# Designing a nanobody against an archaeal restriction endonuclease

The surface this nanobody covered, on an archaeal restriction endonuclease, combined an aromatic-rich helix and its following loop, a largely hydrophobic patch of strands, and a helix near the C-terminus. Every structure and outcome here is a computational prediction, and none comes from an assay.

Target sequence: MSTPIGEVSLTKLSKNFLVHFLKKSHAKFKLIKNAKRISQDGETHKLDFLIIDKHTNEEVGVLLKDWNRSISITVVNSFINEIKELGLSSGILIGGRFSDSARTRAEDSAKVNLITRGRMVTWLVQHGIDVEP

Starting nanobody: QVQLQESGGGLVQPGGSLRLSCAASGSISKLYSMGWYRQAPGKQREPVAISIPWGLTYYAEPVKGRFTISRDNAQNKVYLQMNSLKPEDTAVYYCWLYDLDTDSESWGQGTQVTVSS

In silico complex, binder last:
Amino acid sequence: MSTPIGEVSLTKLSKNFLVHFLKKSHAKFKLIKNAKRISQDGETHKLDFLIIDKHTNEEVGVLLKDWNRSISITVVNSFINEIKELGLSSGILIGGRFSDSARTRAEDSAKVNLITRGRMVTWLVQHGIDVEP
Amino acid sequence: QVQLQESGGGLVQPGGSLRLSCAASGSISKLYSMGWYRQAPGKQREPVAISIPWGLTYYAEPVKGRFTISRDNAQNKVYLQMNSLKPEDTAVYYCWLYDLDTDSESWGQGTQVTVSS
Repeated sequence: MSTPIGEVSLTKLSKNFLVHFLKKSHAKFKLIKNAKRISQDGETHKLDFLIIDKHTNEEVGVLLKDWNRSISITVVNSFINEIKELGLSSGILIGGRFSDSARTRAEDSAKVNLITRGRMVTWLVQHGIDVEP
Repeated sequence: QVQLQESGGGLVQPGGSLRLSCAASGSISKLYSMGWYRQAPGKQREPVAISIPWGLTYYAEPVKGRFTISRDNAQNKVYLQMNSLKPEDTAVYYCWLYDLDTDSESWGQGTQVTVSS
């Protein structure tokens, strides 16, 4: 019997969501968990996932914030800078909920895409996808 | 509901170019994939090029390097620039949209592309 989807870790939920959504869109990709990247200034950055488009070699960074509080504009601004420093095409920031200012900032940037746990859960349930612990 | 309208098909000589356009209307979320499938006579419909959220793309092997998909999020349009066209590219090209929020798939009516002398 599968774990109730509301109890699945954000990491496992996000992996299942990303893989199934990308496959439904016919993406050819590589997904790397716990990716480490080095910026031009030599700083090491950790990404929860790195998605590499096999056709274009474009890279999308994924950060998870498994917090009980709203994710602030400061987190979004930090991720925008990280995307720039790493030469990533864009980023996905996944969390429980986001402040209004964070949503506006991400939208204005066109670089950071916000996804909530609730949206991922809804999508997976609608597709009948079980998420294993 | 989302409605899709293709345009830009036609007859072109081998080596020529065409630009397909597709406009989406209706209730569309901010997270959707949009692109193009094609169906040649007697064959199954196949994906050609898809613009995926987050800057990702898909291209079928036979079209890589010749076709370029681009996206106008402000107008909810996608374009397919088709260069160096070959007779085997002859097909009906269908616009396709998958909306993540509504879990819905939409198809255009198709536009004919014919590559022939």

Residues are numbered sequentially along each chain, without an antibody numbering scheme. Each candidate was made from the current lead, initially the starting nanobody, and compared with it.

## 1. Y58D

The binder's Y58, in CDR2, lay against target loop residues H26 and K28. Checked in silico, Y58D looked like a downgrade. No reliable pose emerged, suggesting that a short, charged side chain could not replace the ring, even with a lysine nearby.

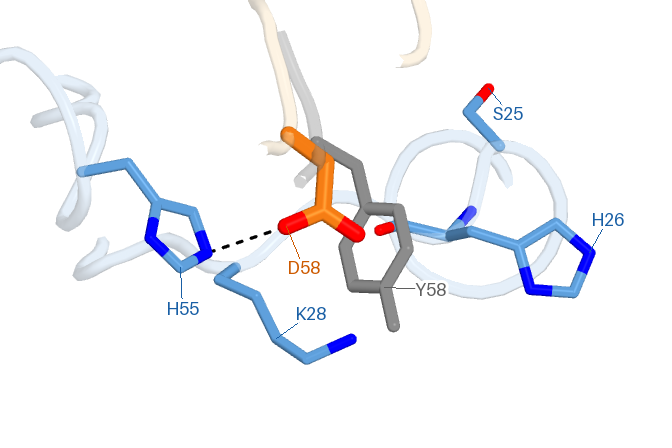
Y58D near target H26 and K28, with the old side chain gray, the new one orange and target residues blue. Throughout, dashed lines are the polar contacts of just the one model drawn; the text counts only contacts that most of the models share.

## 2. Y59H and L100Q

Y59 in CDR2 touched target H55, while L100 in CDR3 met target F17, F21 and W123. In silico, Y59H with L100Q left affinity about the same. H59 added a hydrogen bond to H55. Q100 kept F21 and hydrogen-bonded to target S25 and, through backbone, W123. Polar gains may have offset lost hydrophobic contact.

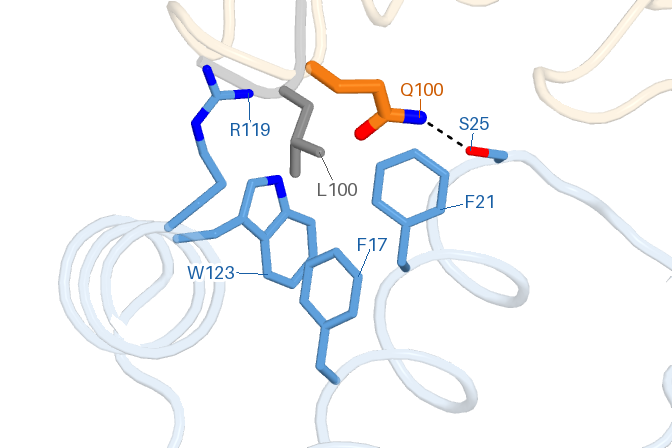
L100Q with target F17, F21, S25 and W123.

## 3. K30S and Y59F

K30 in CDR1 formed a salt bridge with target E107, and Y59 touched target H55. Given K30S and Y59F, the binder was predicted to bind much as before. S30 had no lasting contact and F59 only grazed H55. Binder T57 also lost a hydrogen bond to target D53, and Y58 lost target K28. These contacts seemed dispensable.

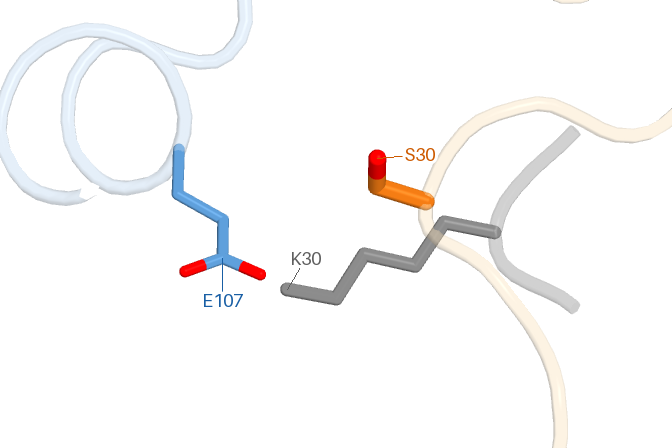
K30S beside target E107.

## 4. I52P and P53K

In CDR2, I52 rested on target S25 and A27, and P53 on target F21. I52P with P53K looked like a downgrade in silico. The complex could not be modelled with confidence. Moving a proline may have reshaped the loop, or lysine may have suited F21 poorly, but the mutations were not separated.

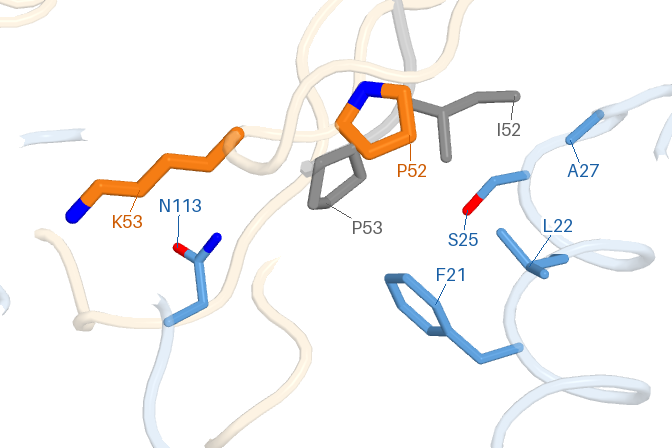
I52P and P53K near target F21, S25 and A27.

## 5. Y98N

Y98 in CDR3 lay against target F21 and K24 and hydrogen-bonded to target W123 and H127. In silico, Y98N raised affinity, and this candidate became the current lead. N98 retained only the K24 contact, so the contacts did not explain the gain. Perhaps tyrosine had crowded the space between the helices.

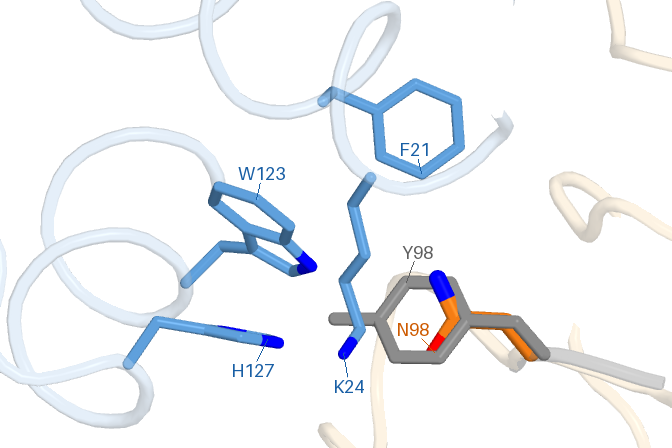
Y98N among target F21, K24, W123 and H127.

## 6. D103N

D103 in CDR3 touched target H127. With D103N, predicted binding stayed about level, and the lead was retained. N103 hydrogen-bonded to target Q126 instead, while binder framework residue K64 gained a hydrogen bond to target H55. The negative charge at 103 appeared unnecessary.

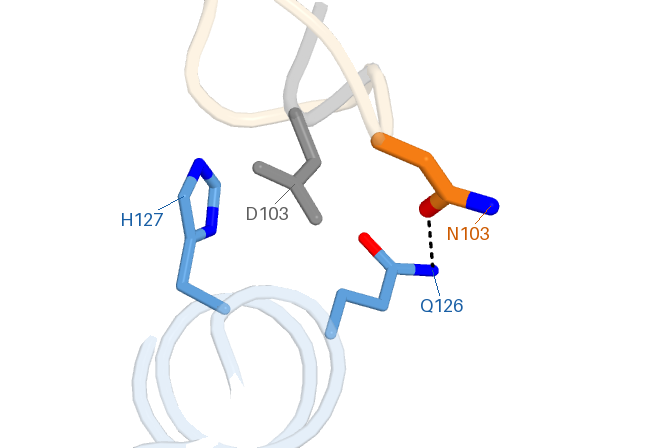
D103N beside target Q126 and H127.

## 7. L100Y

In the current lead, L100 contacted target F17, F21, R119 and W123. Checked in silico, L100Y looked like a wash. Y100 lay against target F21, K24 and S25, with a backbone hydrogen bond to W123, while binder S33 lost its bond to S25. The ring apparently found room by trading one set of contacts for another.

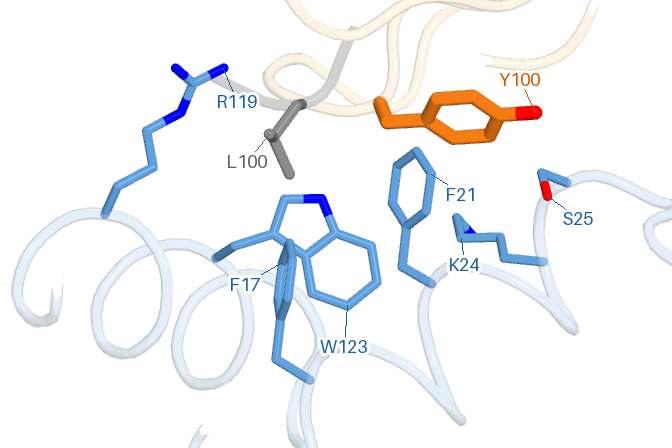
L100Y with target F21, K24, S25 and W123.

## 8. Y58F and D103E

Y58 sat on target H26 and K28, and D103 on target H127. In silico, Y58F with D103E lowered affinity. F58 kept H26 but exchanged K28 for target H55, while E103 hydrogen-bonded to H127. Losing the tyrosine hydroxyl may have mattered, though the longer acid could also have been responsible.

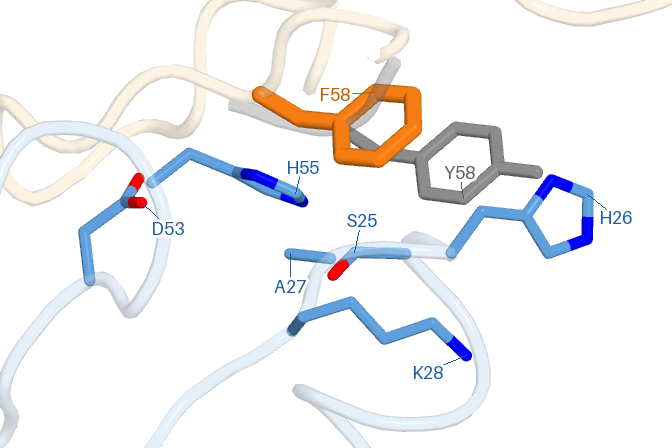
Y58F near target H26, K28 and H55.

## 9. Y58L

This mutation put an aliphatic side chain where Y58 met target H26 and K28. Given Y58L, the binder was expected to bind far worse. No dependable pose was found. Hydrophobicity alone seemed insufficient, perhaps because a flat ring fits better against histidine.

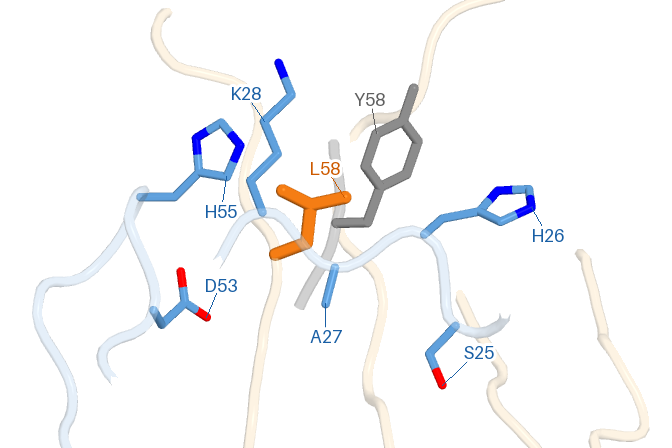
Y58L near target H26 and K28.

## 10. D103G and E105D

In CDR3, D103 touched target H127 and E105 formed a salt bridge with target K24. Checked in silico, D103G with E105D looked like a large upgrade, and both mutations joined Y98N in the current lead. G103 made a backbone hydrogen bond to H127, D105 kept the salt bridge, and N98 gained a hydrogen bond to target W123. Glycine's flexibility and a shorter acid may have let CDR3 settle closer, but neither mutation was tested alone.

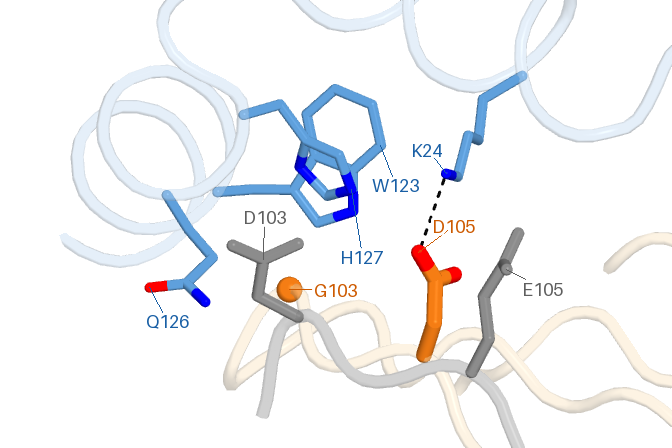
D103G and E105D with target K24, W123 and H127.

## 11. L100Y

L100 now rested on target F17, F21 and I115. In silico, L100Y sharply lowered affinity in this background. Y100 lost F21, contacted target F17, I115 and R119, and hydrogen-bonded to the backbone of target T116. Binder L31 and L56 gained contacts too, without rescuing it. Since the same mutation had been neutral earlier, the altered CDR3 probably left less freedom to accommodate a ring.

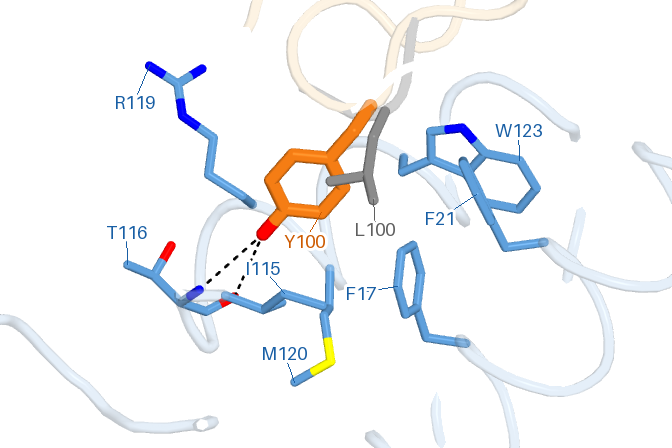
L100Y among target F17, F21, I115, T116 and R119.

## 12. I52S

I52 covered target S25 and A27. With I52S, the binder was predicted to bind worse. S52 merely brushed target L22. Binder L56 picked up target L22, A27 and F29, while W54 lost its backbone hydrogen bond to target S90. The small serine likely left a gap that CDR2 shifted to fill.

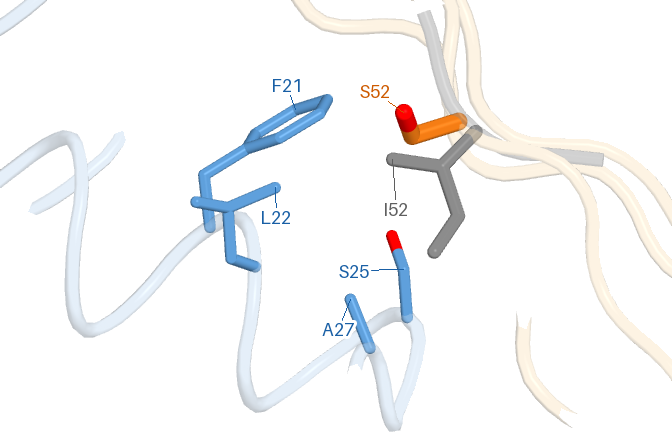
I52S near target L22, S25 and A27.

## 13. N98W and T102L

N98 touched target K24 and hydrogen-bonded to target W123, while T102, also in CDR3, skimmed target T122 and Q126. N98W with T102L looked like a major downgrade in silico. W98 contacted target F21, K24, W123 and H127 but lacked the hydrogen bond, and L102 hardly reached Q126. Binder I50, W96 and D101 lost packing against target S25, K24 and R119, respectively. Bulk at 98 may have displaced its neighbors, consistent with Y98N, although T102L could have contributed.

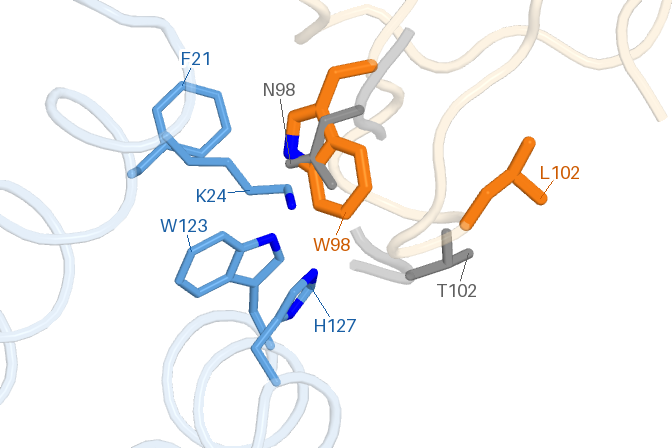
N98W and T102L, with target F21, K24, W123 and H127.

## 14. S33T

S33 in CDR1 hydrogen-bonded to target S25. In silico, S33T greatly reduced affinity. T33 lost that bond and only grazed target F21 and S25, while binder W96 lost target K24. Threonine's extra methyl group probably kept its hydroxyl from fitting this tight spot.

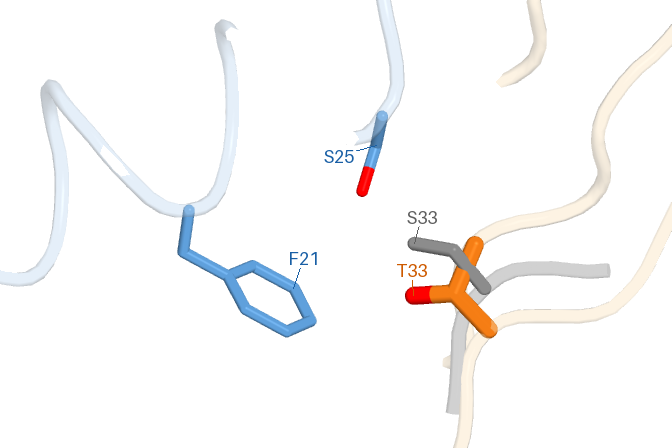
S33T beside target F21 and S25.

## 15. W54F

W54 in CDR2 sat among target L18, F21, L22, V60, I92, N113 and I115, hydrogen-bonding to N113 and, through backbone, to target S90. Given W54F, the binder was expected to bind better, making this the current lead. F54 gave up L18, L22 and the N113 hydrogen bond but kept the rest. The smaller ring may have fitted this hydrophobic pocket with less strain, though the contacts alone did not show why.

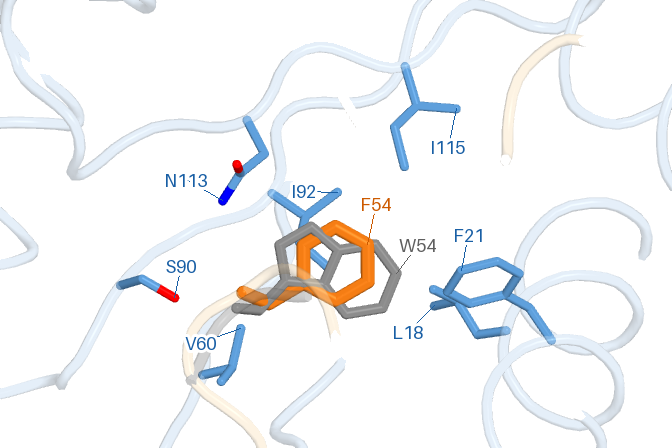
W54F among target F21, V60, S90, I92, N113 and I115.

## 16. Y58Q

In the current lead, Y58 leaned on target H26. Checked in silico, Y58Q looked like a severe downgrade. As with aspartate and leucine, no convincing pose formed. Every non-aromatic replacement tried had this effect, suggesting that the ring helped seat the binder.

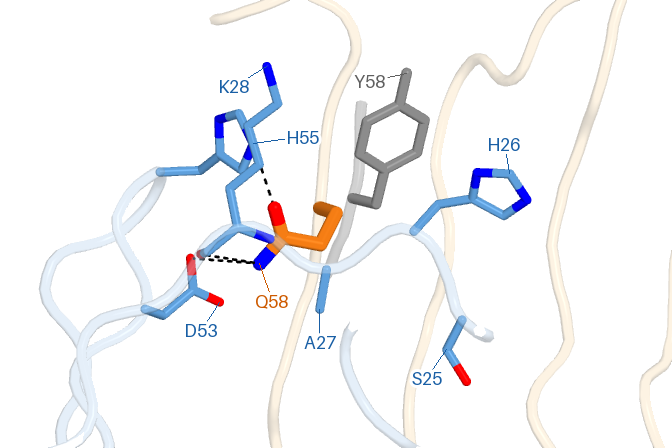
Y58Q near target H26.

## What this target wants from a binder

The best design carried W54F, Y98N, D103G and E105D. Its predicted binding was far better than the starting nanobody's, and its interface was modelled with confidence.

Final nanobody: QVQLQESGGGLVQPGGSLRLSCAASGSISKLYSMGWYRQAPGKQREPVAISIPFGLTYYAEPVKGRFTISRDNAQNKVYLQMNSLKPEDTAVYYCWLNDLDTGSDSWGQGTQVTVSS

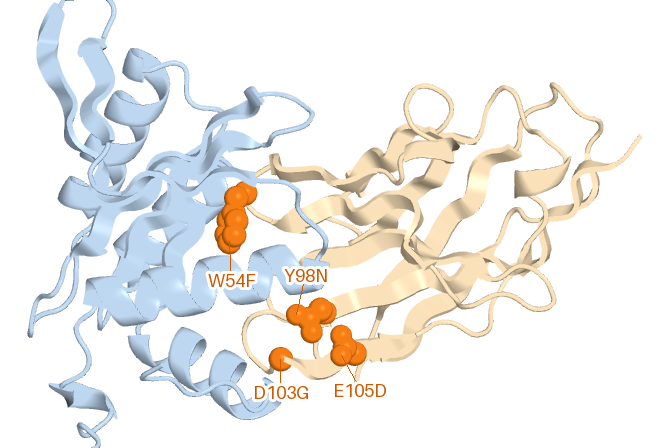
The final complex, with the target pale blue, the binder pale orange and side chains that differ from the start as orange spheres.

In CDR2, the predictions favored phenylalanine at 54 in the pocket formed by target F21, V60, I92 and I115, isoleucine at 52 over target S25 and A27, and tyrosine at 58 against target H26. In CDR1, they favored a small serine at 33, hydrogen-bonded to target S25.

In CDR3, they favored compact residues: asparagine at 98 by target W123, leucine at 100 against target F17 and F21, and glycine at 103 together with aspartate at 105, meeting target H127 and K24. Binder D101 paired with target R119, and framework Y37 hydrogen-bonded to target H26, though neither was varied. Binder positions 30 and 59 appeared tolerant.

The predictions argued against removing the ring at 58, shrinking 52, branching 33, or placing large aromatics at 98 or, in the final CDR3, at 100. On this surface, side chains that fitted their space appeared to matter more than added contacts.